User: The target is an MmcQ-like protein from Jiulongibacter sediminis, possibly a single domain of it, and the binder is a nanobody.

Target: MMTFDEIRTFCLSLENVIEKPHFDRTAFRSKRIFLTHIPETYHINVKLTPKDQDLFSLPNKSVIYPVTNKWGLQGWTTIEFNQLDDETLIQIIETAYQIAST

Starting nanobody: QVQLVESGGGLVQPGGSLRLSCAASGFTNNNVTMAWFRQAPGKEREGVSWLIVYLGSTTYVDSVKDRFTISRHNANNTVYLQMNMLKPEDTAIYYCAAKRGILNYKLESEYAYWGQGTQVTVSS

Structure prediction before any mutation:
Amino acid sequence: MMTFDEIRTFCLSLENVIEKPHFDRTAFRSKRIFLTHIPETYHINVKLTPKDQDLFSLPNKSVIYPVTNKWGLQGWTTIEFNQLDDETLIQIIETAYQIAST
Amino acid sequence: QVQLVESGGGLVQPGGSLRLSCAASGFTNNNVTMAWFRQAPGKEREGVSWLIVYLGSTTYVDSVKDRFTISRHNANNTVYLQMNMLKPEDTAIYYCAAKRGILNYKLESEYAYWGQGTQVTVSS
């Protein structure tokens, strides 16, 4: 299980990633924003393709699930990171990063 | 620039042990996957062991589980493969390889950095 501080450290280890404030939350961006976090919460939102969103959410929809409304239909995905193994979590984050970097 | 240099190969009797080393330089952070691959005579190269450096987690191909151990010292960029209970079928050229990140880390094609290889021969 990763804390948000560990998630932040991982994101900043990726090439060309910056951390920036974004409305009521923190965002991480390469060419585009790929991860956001609202302070004091145990979830993050990441931008995936709709196909990758389906693949990652399939094993446990209570832990990995689309954001509500059209943002979720476009691939924005909520992850309850305090309920997910570290390898799966960083696979998802790296996937979002790769999508945002092309 | 990233460089990988293997050492520690040699001739050993069945049941013996060897420890391979891979000196890595040029990585700026721990978001790296390190791996050992091997190629036996007349066979395609295959993955043997993987280390996700950021997590410290290890994975092995089934044929070497409980006999081989991949490890890394935190103070340096040297990765080891401890090979115990060696069998003739372990005879191969062993390659150290690395990739940035963890996506598809078992796929050989994902690995951008390779050593030149070190021969391990297990024979009576």

What is the site like?

Advisor: It is mostly helical, spanning target residues E6 to S13 and D86 to Q98, with M2, L14 and E15 in loops. Acidic side chains mingle with hydrophobic ones such as F10 and I90. All structures and outcomes here are computed predictions, not measurements. Numbering is sequential along each chain, without an antibody scheme.

User: The starting design is the running best, and every substitution is in the nanobody. What does trial 1, Y54->L + L55->N + S57->D in CDR2, do?

Advisor: It underperforms the start in silico. Neither design has a reliable pose, so contacts cannot say why.

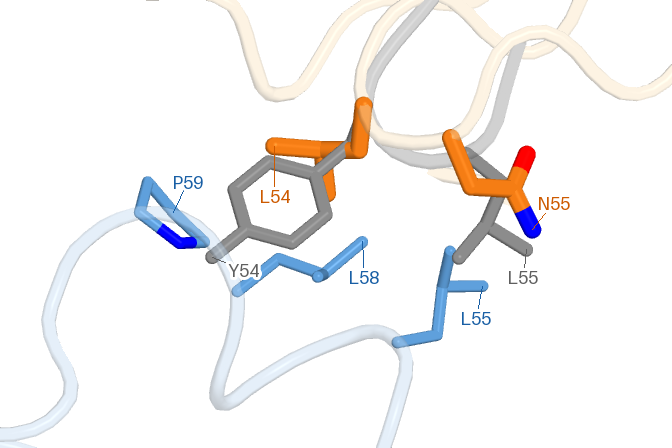
Y54->L + L55->N near the target's L55, L58 and P59, with the old binder laid onto the new pose; close-ups show old side chains gray, new ones orange and target residues blue. The close-ups each come from a single predicted structure, whose polar contacts are dashed; the discussion ignores those that don't recur across predictions.

User: Trial 2 tries I52->N + Y54->E + L55->R in the same loop.

Advisor: That is predicted to impair binding. Three largely hydrophobic side chains turn polar or charged, which might cost packing, but the placement remains uncertain.

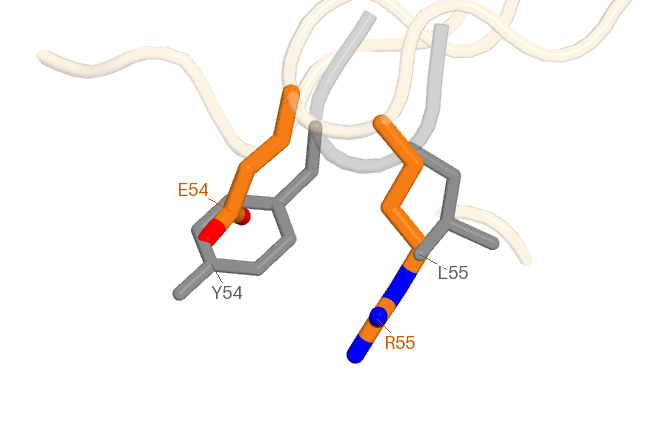
Y54->E + L55->R, old binder laid onto the new pose, with no target residue close enough to draw.

User: And trial 3, N29->P in CDR1 with I102->P + L103->F in CDR3?

Advisor: It scores below the start. Proline restricts the backbone and removes an amide hydrogen, though without a trustworthy pose that is only a possible cause.

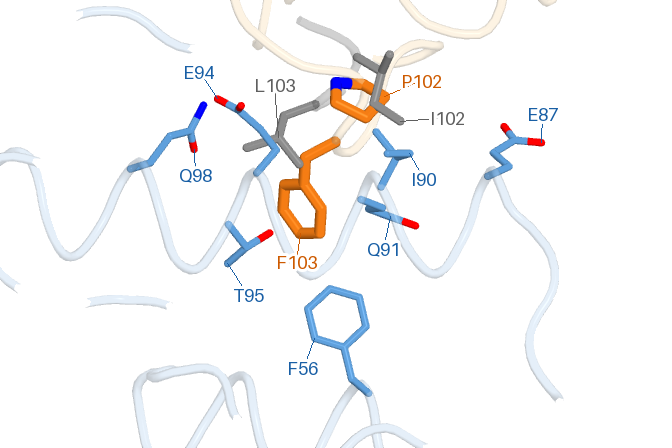
I102->P + L103->F, with target residues including I90, Q91 and E94.

User: Trial 4 is N31->W + G101->A + L103->Y, in CDR1 and CDR3.

Advisor: The combination is predicted to destabilize the complex. All three residues grow, and no dependable interface emerges to single one out.

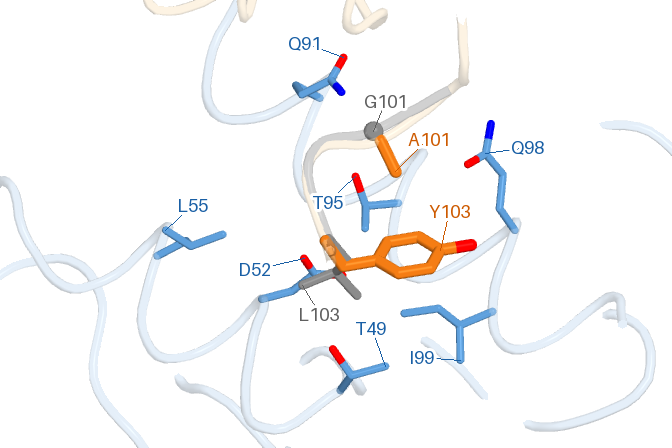
L103->Y + G101->A near target Q91, T95 and Q98, old binder laid onto the new pose.

User: What about N31->I alone, in trial 5?

Advisor: It also underperforms in silico. Isoleucine lacks asparagine's hydrogen-bonding amide, which may matter, but the pose is still unresolved.

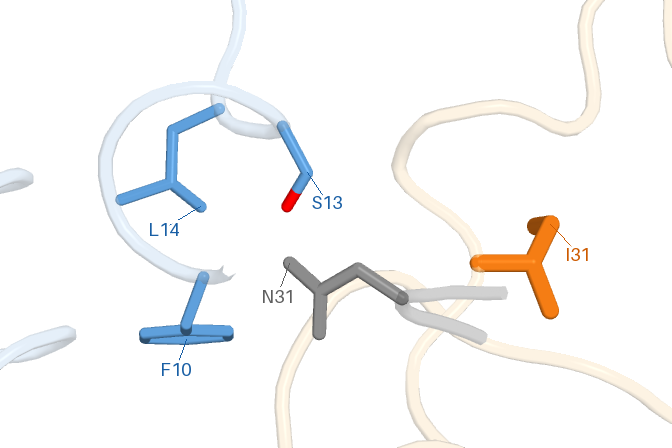
N31->I beside target F10, S13 and L14.

User: Trial 6 puts a positive charge in CDR3 with I102->K.

Advisor: Predicted binding is weaker, and the nanobody still has no settled position. An acidic target evidently does not reward a lysine just anywhere.

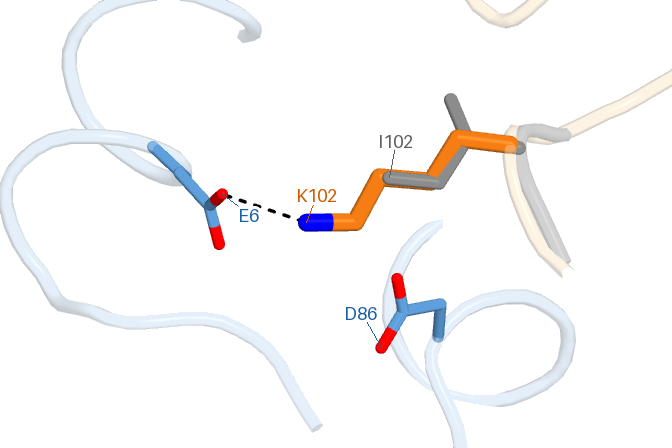
I102->K near target E6 and D86, old binder laid onto the new pose.

User: How does trial 7 fare, with T33->V in CDR1 and I52->L + Y54->R in CDR2?

Advisor: It scores about level with the start, which remains the running best. With no reliable contacts, the substitutions could be neutral or could offset one another.

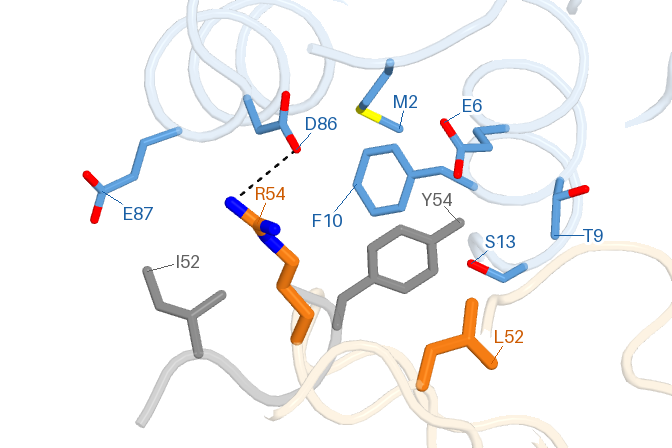
Y54->R + I52->L, with target residues including E6, F10 and E87.

User: Trial 8 returns to CDR3 with L103->P.

Advisor: This scores below the start. The loop loses both a leucine side chain and a backbone donor, and the uncertain pose cannot separate those effects.

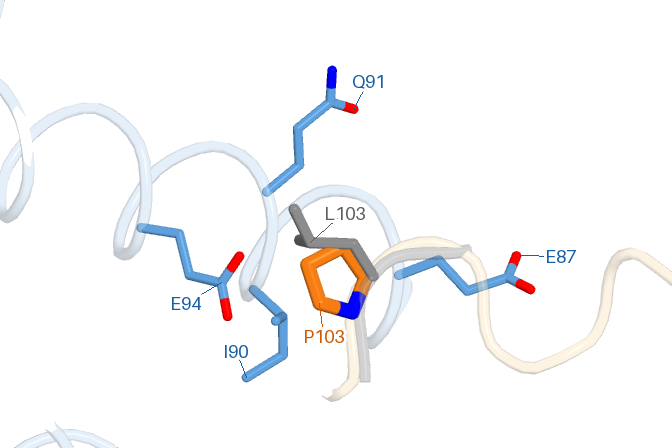
L103->P near target E87, I90, Q91 and E94, old binder laid onto the new pose.

User: And L103->R, in trial 9?

Advisor: Arginine is predicted to impair binding too, again without a credible pose. It keeps the backbone donor, so losing leucine itself may be the shared cost.

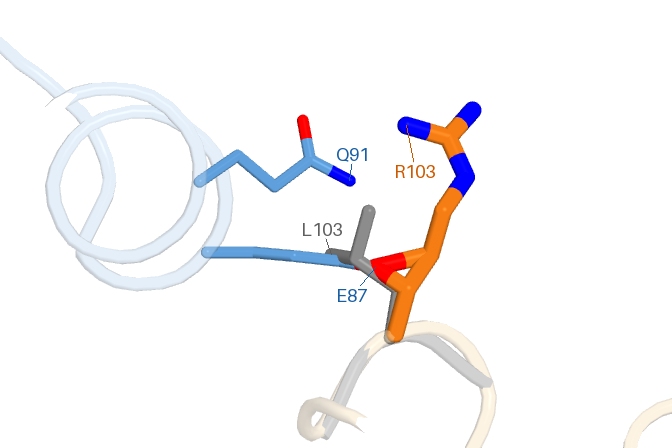
L103->R near target E87 and Q91, old binder laid onto the new pose.

User: Trial 10 tries I102->Y.

Advisor: It underperforms in silico, with no firm contacts to explain it. Both a ring and a charge fall short here, hinting at a preference for isoleucine's compact hydrophobic shape.

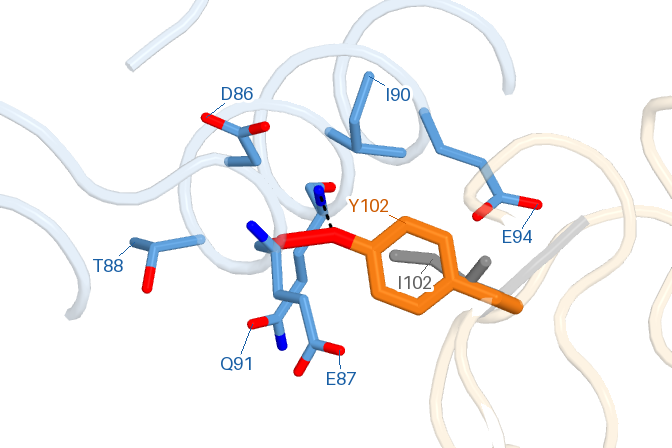
I102->Y, with target residues including E87, I90 and Q91.

User: What happens in trial 11, with Y54->F in CDR2?

Advisor: It is predicted to stabilize the complex greatly and becomes the running best. The nanobody now has a well-defined pose, with F54 resting against the target's T9 and F10. Only a hydroxyl is removed, so the likely explanation is that this patch suits a nonpolar ring and poorly accommodates a polar tip.

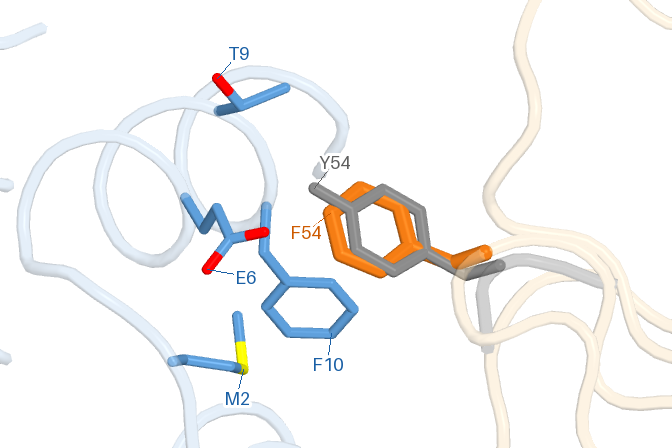
Y54->F beside target M2, E6, T9 and F10.

User: Keeping F54, trial 12 adds N29->L + L55->R + L103->T, one in each CDR.

Advisor: It scores far below the running best, and the pose becomes unreliable. Beforehand, the nanobody's N29 hydrogen-bonds to the backbone of target S13, its L55 lies against target D86, E87 and I90, and its L103 meets target Q91, E94 and Q98. The substitutions remove a hydrogen-bonding side chain and two packing leucines, and any of these losses could be responsible.

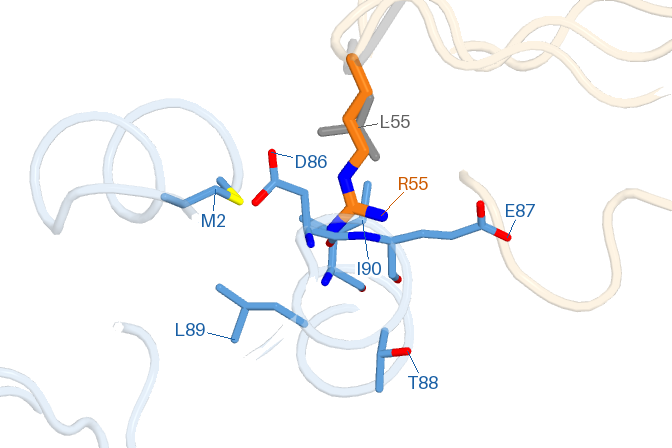
L55->R near target D86, E87 and I90, with the variant laid onto the earlier design's pose.

User: Trial 13 makes R100->K + G101->Y + Y105->R in CDR3 of the F54 design.

Advisor: Together they are predicted to improve binding, and all three carry forward into the new running best. The old R100 and G101 only graze target E94. Now K100 forms a salt bridge with target E15, while Y101 packs against target L14 and E94 and hydrogen-bonds to the E15 backbone. At 105, a salt bridge to target E87 replaces tyrosine's hydrogen bond and packing there. The nanobody's L103 also gains a backbone hydrogen bond to target E94. Matching charges and filling the space beside glycine plausibly help, but the credit belongs to the set.

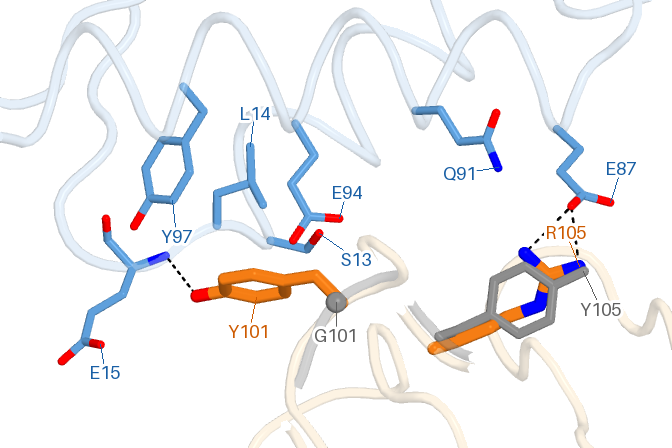
G101->Y + Y105->R, with target residues including L14, E15, E87 and E94.

User: From that design, trial 14 tries N31->M + Y101->W + I102->V.

Advisor: These are predicted to destabilize the complex severely, leaving no dependable pose. In the running best, N31 sits against target F10 and S13 and hydrogen-bonds to S13. I102 packs against target I90 and Q91, and its backbone bonds to target E94. Methionine gives up the amide, tryptophan replaces Y101 with a bulkier ring lacking the hydroxyl, and valine shortens the packing side chain. Each could disturb a close fit.

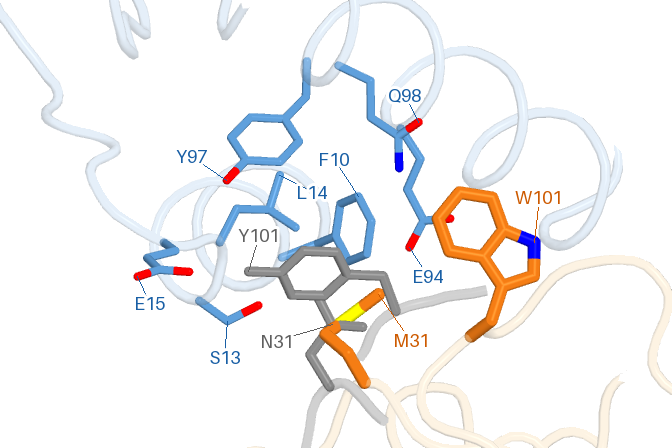
N31->M + Y101->W, with target residues including F10, S13, L14 and E15.

User: Trial 15 is S57->K + Y101->G + R105->Y, restoring two starting residues.

Advisor: It underperforms the running best in silico. K57 gains packing and a salt bridge with target E87, which serine hardly reaches. However, G101 loses tyrosine's contacts with target L14 and E15 and merely brushes E94. Y105 returns to packing and hydrogen bonding with target E87, and L103 loses its backbone bond to target E94. This suggests that Y101 and R105 jointly offer more than the new lysine can replace, though K57 is not tested alone.

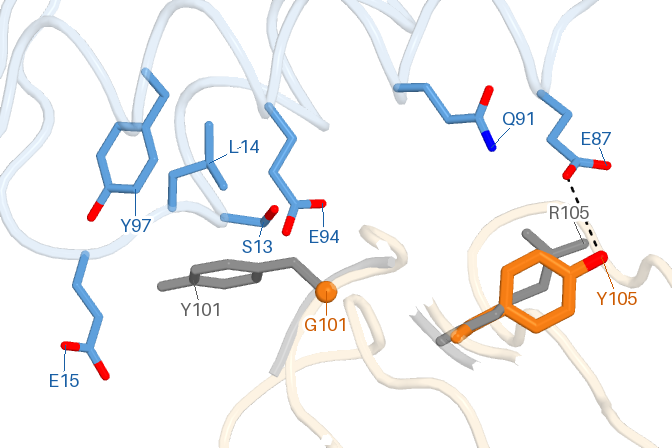
Y101->G + R105->Y, with target residues including L14, E15, E87 and E94.

User: What about trial 16, L55->E + Y101->H + I102->L?

Advisor: Predicted binding is much weaker, and the pose is no longer trustworthy. Glutamate would put a negative charge where the nanobody's L55 meets target D86 and E87, inviting repulsion. Histidine may not span Y101's contacts with target L14, E15 and E94, and leucine branches differently from I102 against target I90 and Q91. Their separate effects are unknown.

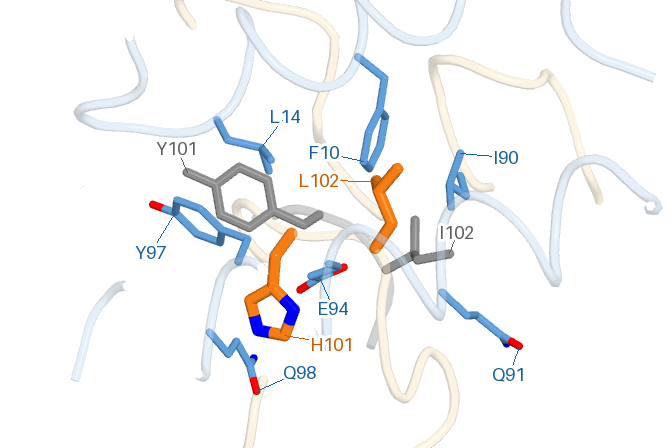
I102->L + Y101->H near target L14, I90 and E94, with the variant laid onto the earlier design's pose.

User: Which design is best overall?

Advisor: The one from trial 13, carrying Y54->F + R100->K + G101->Y + Y105->R. It scores far above the start and has a confidently predicted interface.

Final nanobody: QVQLVESGGGLVQPGGSLRLSCAASGFTNNNVTMAWFRQAPGKEREGVSWLIVFLGSTTYVDSVKDRFTISRHNANNTVYLQMNMLKPEDTAIYYCAAKKYILNRKLESEYAYWGQGTQVTVSS

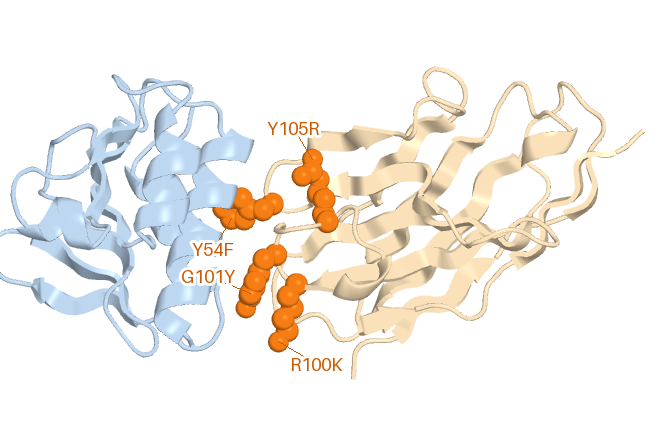
The final complex, target pale blue and binder pale orange, with side chains that differ from the start as orange spheres.

User: So what does this target want from a binder?

Advisor: The predictions favor hydrophobic packing supported by well-placed polar contacts. The clearest preference is phenylalanine at nanobody position 54, against target T9 and F10. The nanobody's I52 and L55 add packing around target E87, while its I102 and L103 cover the helix from I90 to Q98 and offer backbone hydrogen bonds to E94. In CDR1, asparagines at 29 and 31 hydrogen-bond to target S13. As a group, K100, Y101 and R105 are favored, with the charges facing target E15 and E87 and the ring against target L14.

The predictions discourage tyrosine at 54, isoleucine at 31, lysine or tyrosine at 102, and proline or arginine at 103, each compared singly in the starting background. Polar or charged replacements at 55 and other rings at 101 also look unfavorable, though they appear only alongside other substitutions.